Interviewer: The target is a C2 domain-containing protein from Fabaceae.

Target sequence: MGESSGTSLEITVISCENLRVTEDPYVVVRAESLNCFTTKMAKDSGSNNSSLFSWNEKAMLKLPVHARSITFEVQCNRFKAVRPVGVARVAVSDFLAGGPPGNSVHVSSCRLRDWEGKDNGVIRFAVRVVPP

Starting minibinder: SLEEKAEKVLEKAKKLAEKYPELKKLVKEEKAKFLASLEPKNLTKDEIEWRIWFHSNQLRYLKMMEILRIRRKENQ

The predicted pose of the binder on its target:
């Protein structure tokens, strides 16, 4: 038998609150591999005091055997040589701890930080570890 | 150390630009952003660690996209 397979994750990119952007944002989800998932752009549906961008987009992402983190990179314009407006780095151990994979969905939030390390929004997402 | 980690980012950038000529401009830009990000004198350890990780991650992303581009061309 060849090498072990990686873990498959069902990731839902739900929304982002209080994100400061100049253009409609989208999210790129990466698992330390060539595989990634990119959402459509979203419009601000928030109030005068806070922004809310909602995607509610789901995808399957294969997690390499030795991957330690998943990243959510929020971006605005792919044609500019620009940094992401915010990045969330989520440790794989945060959703693999506590037992075997199953049908339970882990909903979580994580701070987005810009290149300086300053807060720029909070991303809300869900992860389900898909049984082999 | 943080200095050693920062030097590893610069070495990664150098090697990436040497190995993948199509990335030279983008890598040069990312290296410049990285160096500028470390110029302030009052950065906390957490801020420095984040900036090191952030730019290392951006270089990794550039590498991954170039590898994908090459693989698509080879499969034509």
């Amino acid at each position: 038998m060849g090498e072990s397979s990686g873990t498959s994750l069902e990731i839902t990119v739900i929304s982002c609150e209080n994100l400061r952007v100049t253009e409609d944002p989208y999210v790129v989800v990466r698992a330390e591999s060539l595989n990634c998932f990119t959402t459509k752009m979203a419009k601000d549906s928030g109030s005068n005091n806070s922004s809310l961008f909602s995607w509610n987009e789901k995808a399957m992402l294969k997690l390499p055997v030795h991957a330690r983190s998943i990243t959510f990179e929020v971006q605005c314009n792919r044609f500019k040589a620009v940094r992401p407006v915010g990045v969330a780095r989520v440790a794989v151990s945060d959703f693999l701890a506590g037992g075997p994979p199953g049908n339970s969905v882990h909903v979580s939030s994580c701070r987005l930080r810009d290149w300086e390390g300053k807060d720029n929004g909070v991303i809300r997402f869900a992860v389900r570890v898909v049984p082999p | 150390s943080l200095e050693e980690k920062a030097e590893k980012v610069l070495e990664k950038a150098k090697k990436l630009a040497e190995k993948y000529p199509e990335l030279k401009k983008l890598v040069k830009e990312e290296k410049a952003k990285f160096l500028a990000s470390l110029e302030p004198k009052n950065l906390t350890k957490d801020e420095i660690e984040w900036r090191i990780w952030f730019h290392s991650n951006q270089l990794r992303y550039l590498k991954m996209m170039e590898i994908l581009r090459i693989r698509r061309k080879e499969n034509q």

Designer: Every structure and every effect on binding here is a model's prediction, with no assay behind it.

Interviewer: What does M64A, in the binder's third helix, do?

Designer: It is expected to reduce affinity. Met64 rests against the target's loop residues Ser33 and Leu34, while the alanine variant has no reliable bound position. The starting design may depend on methionine's long, nonpolar reach, and it remains the current lead.

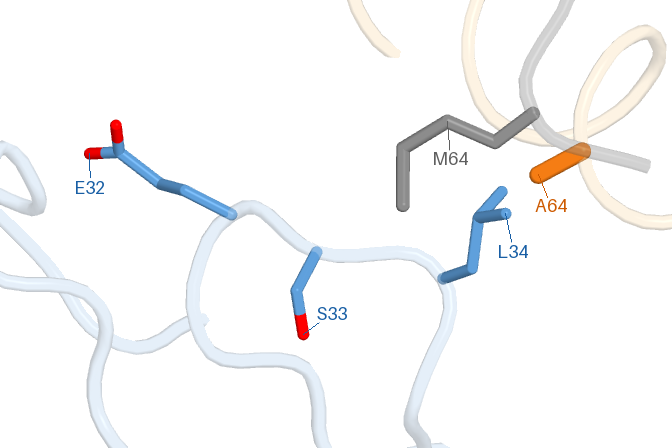
M64A beside target Glu32, Ser33 and Leu34, with the old side chain gray, the new one orange and target residues blue. These views use one predicted model apiece and draw its polar contacts as dashes; some don't hold up in repeat predictions, and the text doesn't count them.

Interviewer: And D46E, near the start of that helix?

Designer: Predicted affinity is about the same, so Asp46 stays. It forms a salt bridge with Arg113 on a target strand, which the longer glutamate only grazes. That suggests the bridge is not essential.

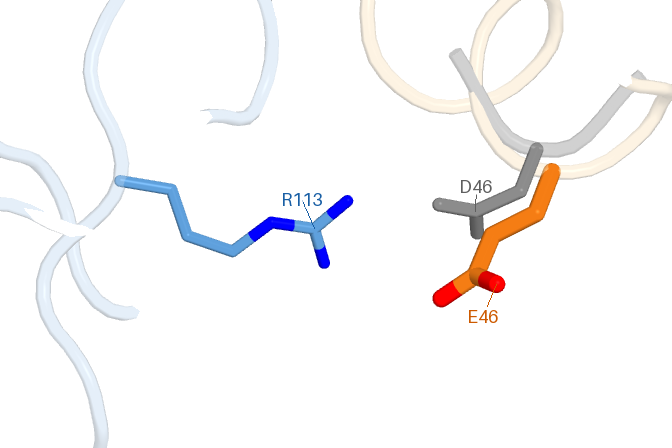
D46E with target Arg113.

Interviewer: What about R71K, toward the helix's other end?

Designer: Again, little change in affinity is expected, and Arg71 is retained. Both positively charged side chains merely brush the target's Leu34, so this position seems peripheral.

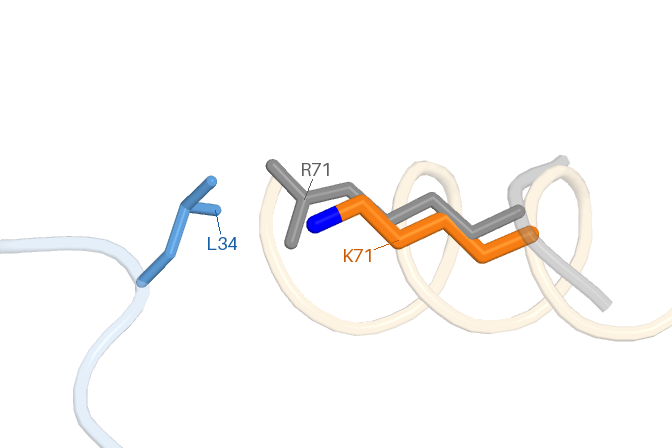
R71K near target Leu34, with the old binder laid onto the new pose.

Interviewer: How does W53F fare, in the same helix?

Designer: Predicted affinity is higher, and this variant becomes the current lead. Like tryptophan, phenylalanine lies against the target's strand residues Thr71, Val87 and Arg89. The unchanged partners don't explain the gain, though a smaller, wholly nonpolar ring may sit more comfortably there.

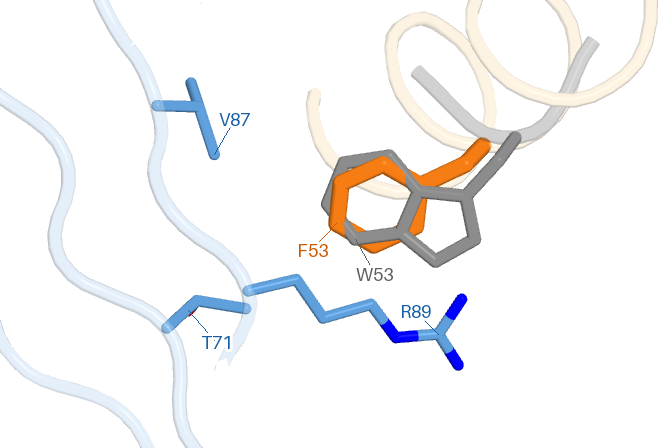
W53F with target Thr71, Val87 and Arg89.

Interviewer: What follows from F53Y at that position?

Designer: Predicted affinity is much lower, so Phe53 stays. Its fit against the target's Thr71, Val87 and Arg89 gives way to an uncertain binding arrangement. Tyrosine adds only a hydroxyl, which may crowd the site or be buried without a hydrogen-bond partner.

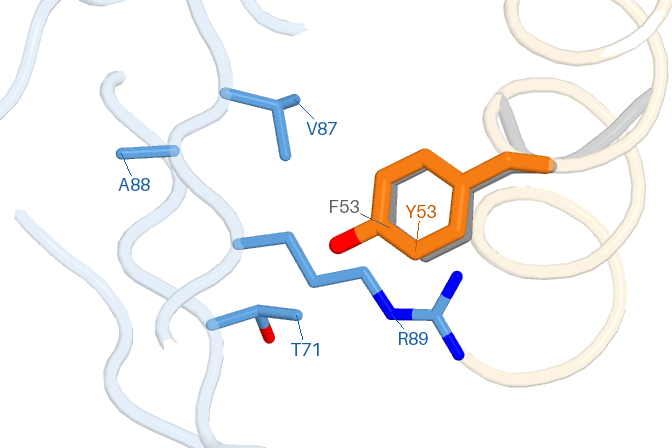
F53Y laid onto the earlier design's pose, with target Thr71, Val87, Ala88 and Arg89.

Interviewer: And W50Y, one helical turn earlier?

Designer: This is expected to reduce affinity sharply and is dropped. Trp50 covers the target's Val87, Arg113 and Gly117 and hydrogen-bonds to the backbone of Asp114. The tyrosine variant cannot be placed with confidence. Presumably its ring cannot reproduce tryptophan's combination of broad surface and well-positioned NH donor.

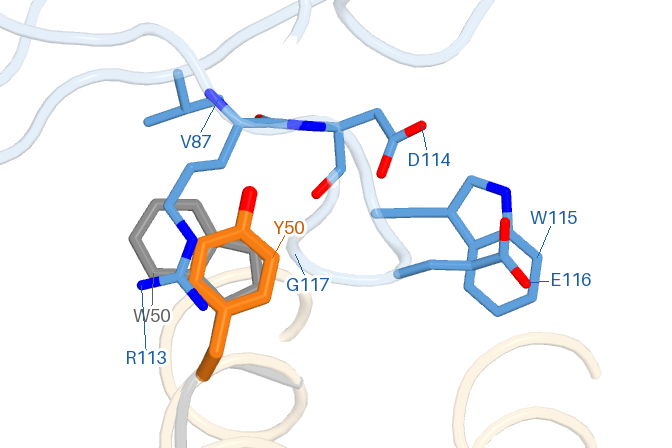
W50Y laid onto the earlier design's pose, with target Val87 and the stretch from Arg113 to Gly117.

Interviewer: What happens with M64L?

Designer: Predicted affinity is lower, and methionine stays. In the current lead, Met64 touches the target's Arg30 and Leu34. Leucine keeps only Leu34, and the binder's Ile67 loses its own contact with that residue. Leucine is also nonpolar, but its shorter, branched shape may suit this surface less well.

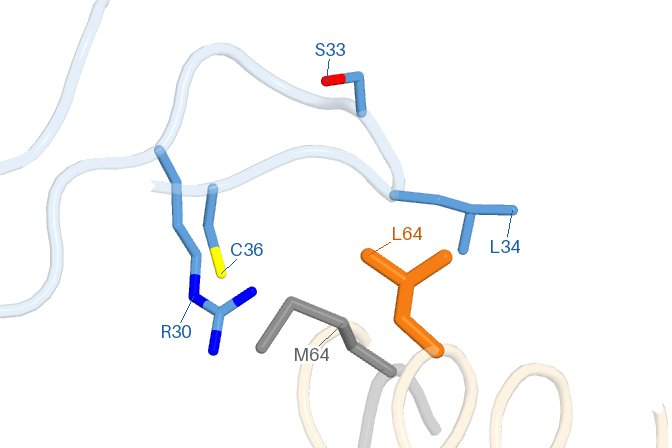
M64L with target Arg30, Ser33, Leu34 and Cys36.

Interviewer: What does F53V bring?

Designer: A large drop in predicted affinity, so it is discarded. No dependable pose emerges once the ring lying on the target's Thr71, Val87 and Arg89 is gone. Valine is probably too short to span them, and its branching near the backbone is less favorable in a helix.

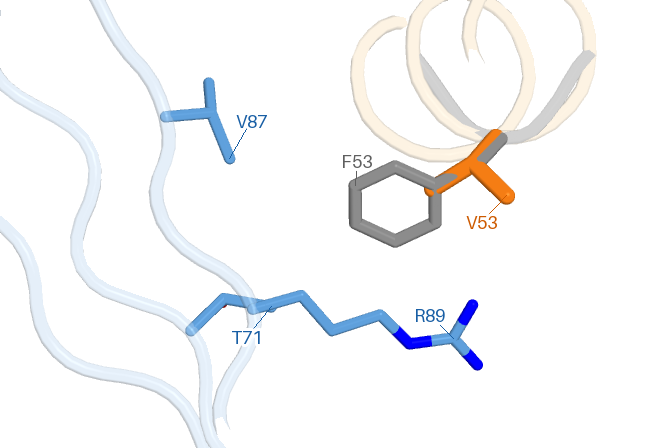
F53V laid onto the earlier design's pose, with target Thr71, Val87 and Arg89.

Interviewer: How about D46Y?

Designer: Predicted affinity is far lower, and Asp46 remains. Tyrosine cannot make the salt bridge to the target's Arg113, and the variant's placement is unresolved. Since glutamate was tolerated with hardly any contact, the likelier trouble is the ring's bulk or the loss of negative charge altogether.

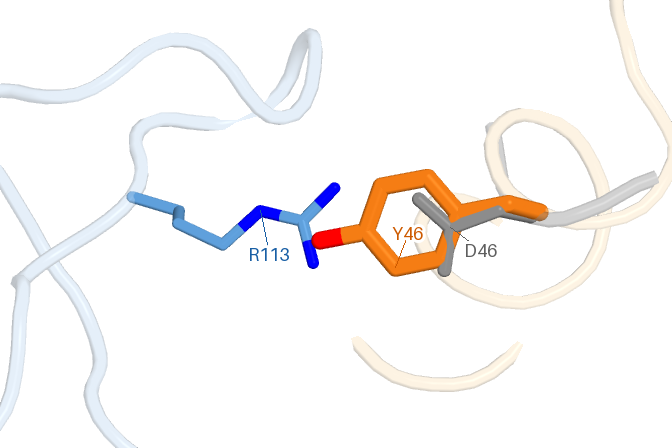
D46Y laid onto the earlier design's pose, with target Arg113.

Interviewer: And N57D, midway along the third helix?

Designer: It is expected to reduce affinity greatly, so Asn57 is kept. Asparagine hydrogen-bonds to Glu73 on a target strand, whereas the aspartate variant finds no convincing pose. Aspartate is similar in size, but it removes the donor and would put a negative charge beside another, a plausible cause.

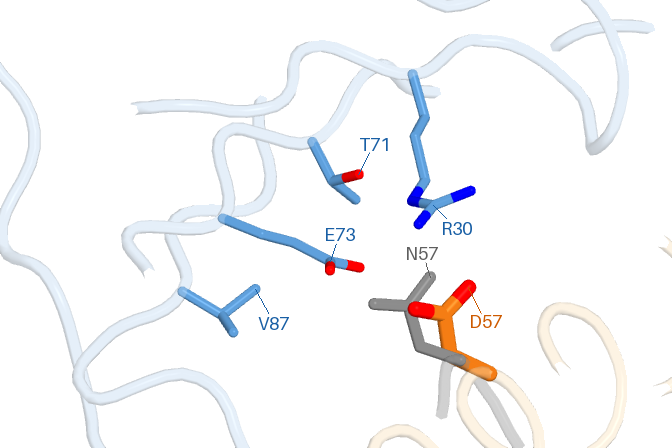
N57D with target Arg30, Thr71, Glu73 and Val87.

Interviewer: What about R51Y, next to the binder's Trp50?

Designer: Predicted affinity falls steeply, and Arg51 stays. Arginine lies along Glu116 in a target loop; with tyrosine, the binding mode is unclear. A flexible, positive side chain probably suits that acidic neighbor better than a rigid, neutral ring.

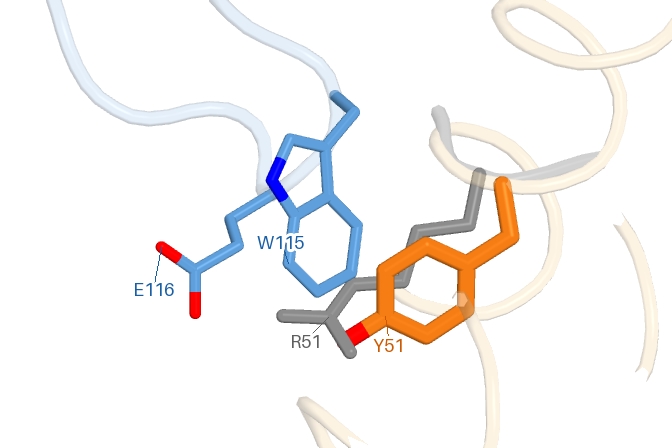
R51Y laid onto the earlier design's pose, with target Trp115 and Glu116.

Interviewer: What is the effect of F54L, also in the third helix?

Designer: Predicted affinity is lower, so it is not carried forward. Phe54 sits among the target's Arg83, Pro84, Val87, Asp114 and Trp115, while leucine retains just Val87 and Trp115. The binder's His55 picks up Trp115, but its Phe53 loses Val87. The full ring appears necessary to reach both target loops.

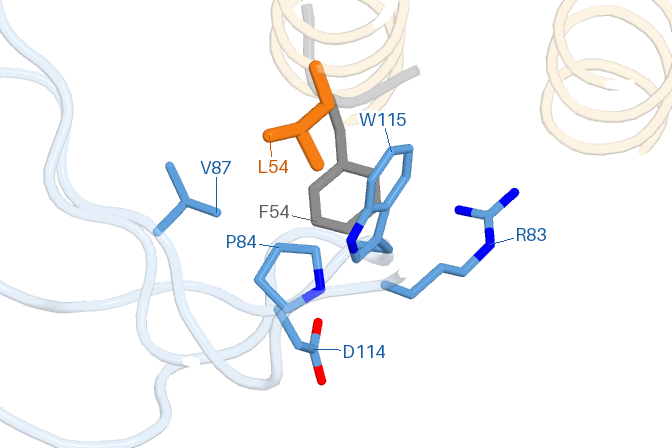
F54L with target Arg83, Pro84, Val87, Asp114 and Trp115.

Interviewer: And R60S, further along the helix?

Designer: This substitution is expected to enhance affinity and joins the current lead. Arg60 has no consistent target contact, and serine only skims the target's Arg30. However, the binder's Asn57 now hydrogen-bonds to Arg30 through both backbone and side chain. Removing a bulky positive neighbor may let that target arginine settle against the helix.

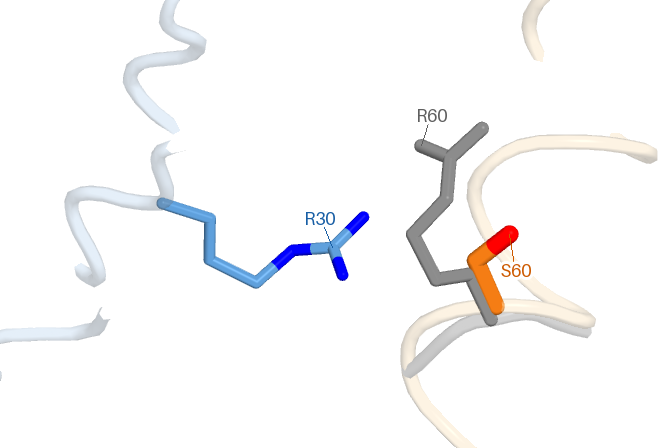
R60S with target Arg30.

Interviewer: How does M64Q compare with the current lead?

Designer: Its predicted affinity is much lower, so Met64 remains. Methionine now nestles against the target's Arg30, Leu34 and Cys36. Glutamine keeps Leu34 and hydrogen-bonds to Arg30, and the binder's Tyr61 gains contact with the target's Ala81, but Asn57 loses its bonds to Arg30. The polar amide may draw that arginine away from a better arrangement.

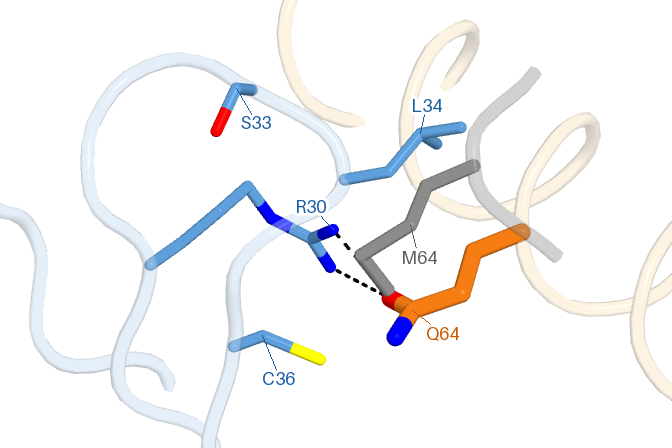
M64Q with target Arg30, Ser33, Leu34 and Cys36.

Interviewer: What about Q58W, in the middle of the same helix?

Designer: Predicted affinity is higher, making this variant the current lead. Gln58 makes only glancing contact with the target's Val82, Arg83 and Pro84. Tryptophan lies firmly on them and extends to Ala81, while Glu30 in the binder's second helix gains a salt bridge to Arg83. A broad ring seems well suited to this largely nonpolar loop.

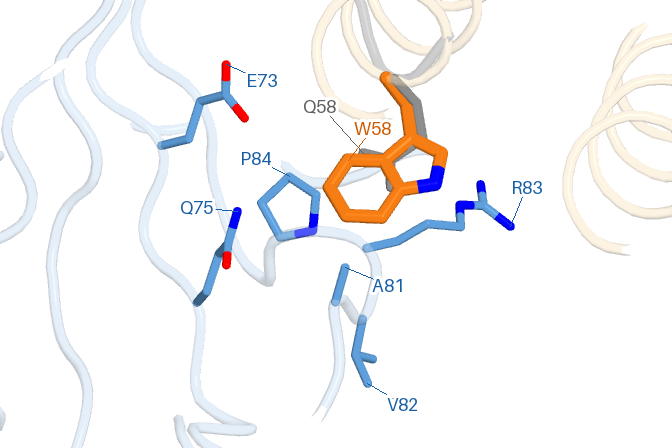
Q58W with target Glu73, Gln75 and the loop from Ala81 to Pro84.

Interviewer: What does M64A do in this background?

Designer: Predicted affinity is essentially unchanged, and Met64 is retained. Alanine gives up the packing on the target's Arg30 and Cys36 and scarcely reaches Leu34. The same substitution hurt the starting design, so the substitutions adopted since may have made those contacts dispensable. Leucine and glutamine may have interfered with their surroundings in ways a small alanine does not.

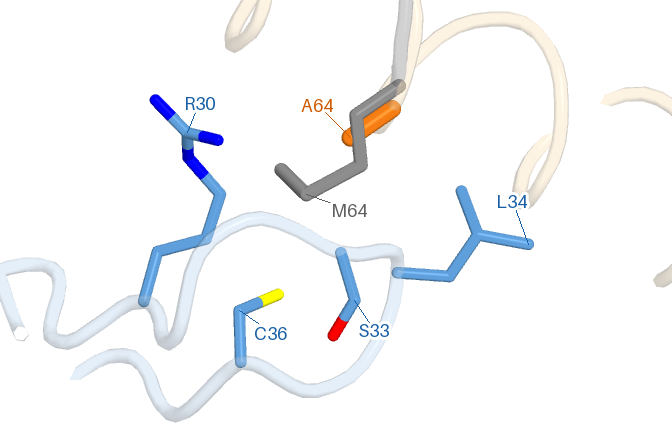
M64A with target Arg30, Ser33, Leu34 and Cys36.

Interviewer: And W58F?

Designer: It is expected to reduce affinity, so Trp58 stays. Phenylalanine keeps the target's Val82, Arg83 and Pro84 but falls short of Ala81. Here the larger ring's coverage seems to matter, the reverse of the preference at binder position 53.

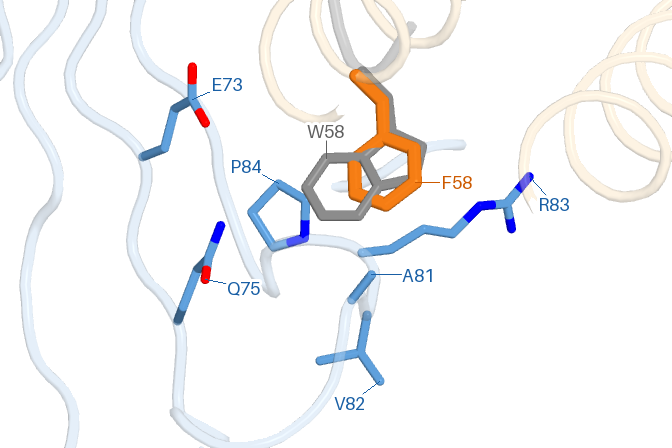
W58F with target Glu73, Gln75 and the loop from Ala81 to Pro84.

Interviewer: Which design comes out best overall?

Designer: The one carrying W53F, R60S and Q58W. Its predicted affinity is far higher than the starting design's, and its interface is modelled with confidence.

Final sequence: SLEEKAEKVLEKAKKLAEKYPELKKLVKEEKAKFLASLEPKNLTKDEIEWRIFFHSNWLSYLKMMEILRIRRKENQ

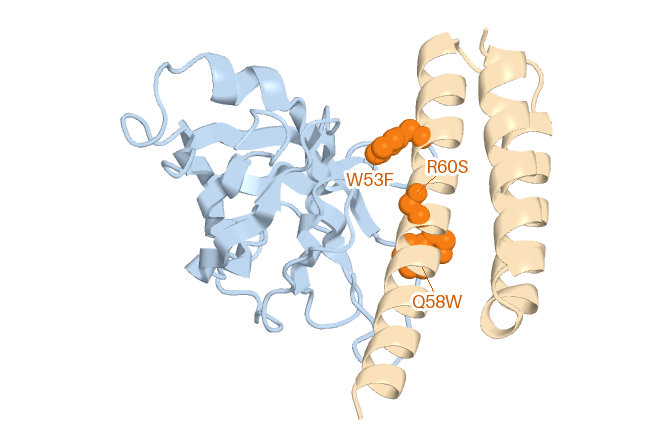
The whole final complex, with the target pale blue, the binder pale orange and side chains that differ from the start as orange spheres.

Interviewer: What does this target want from a binder?

Designer: The predictions favor a helix presenting aromatic rings, each sized to its site: Trp50 by the target's Arg113 and Asp114, Phe53 across its Thr71, Val87 and Arg89, Phe54 between its Pro84 and Trp115, and Trp58 on its Ala81 to Pro84 loop.

Around those, they favor neutral Asn57 bonding to the target's Glu73 and Arg30, a small residue such as serine at binder position 60, Arg51 beside the target's Glu116, and an acidic residue at binder position 46. Methionine suits binder position 64, although alanine is tolerated in the improved design.

The predictions argue against tyrosine at binder positions 46, 50, 51 and 53, valine at 53, smaller side chains at 54 and 58, leucine or glutamine at 64, and a negative charge facing the target's Glu73.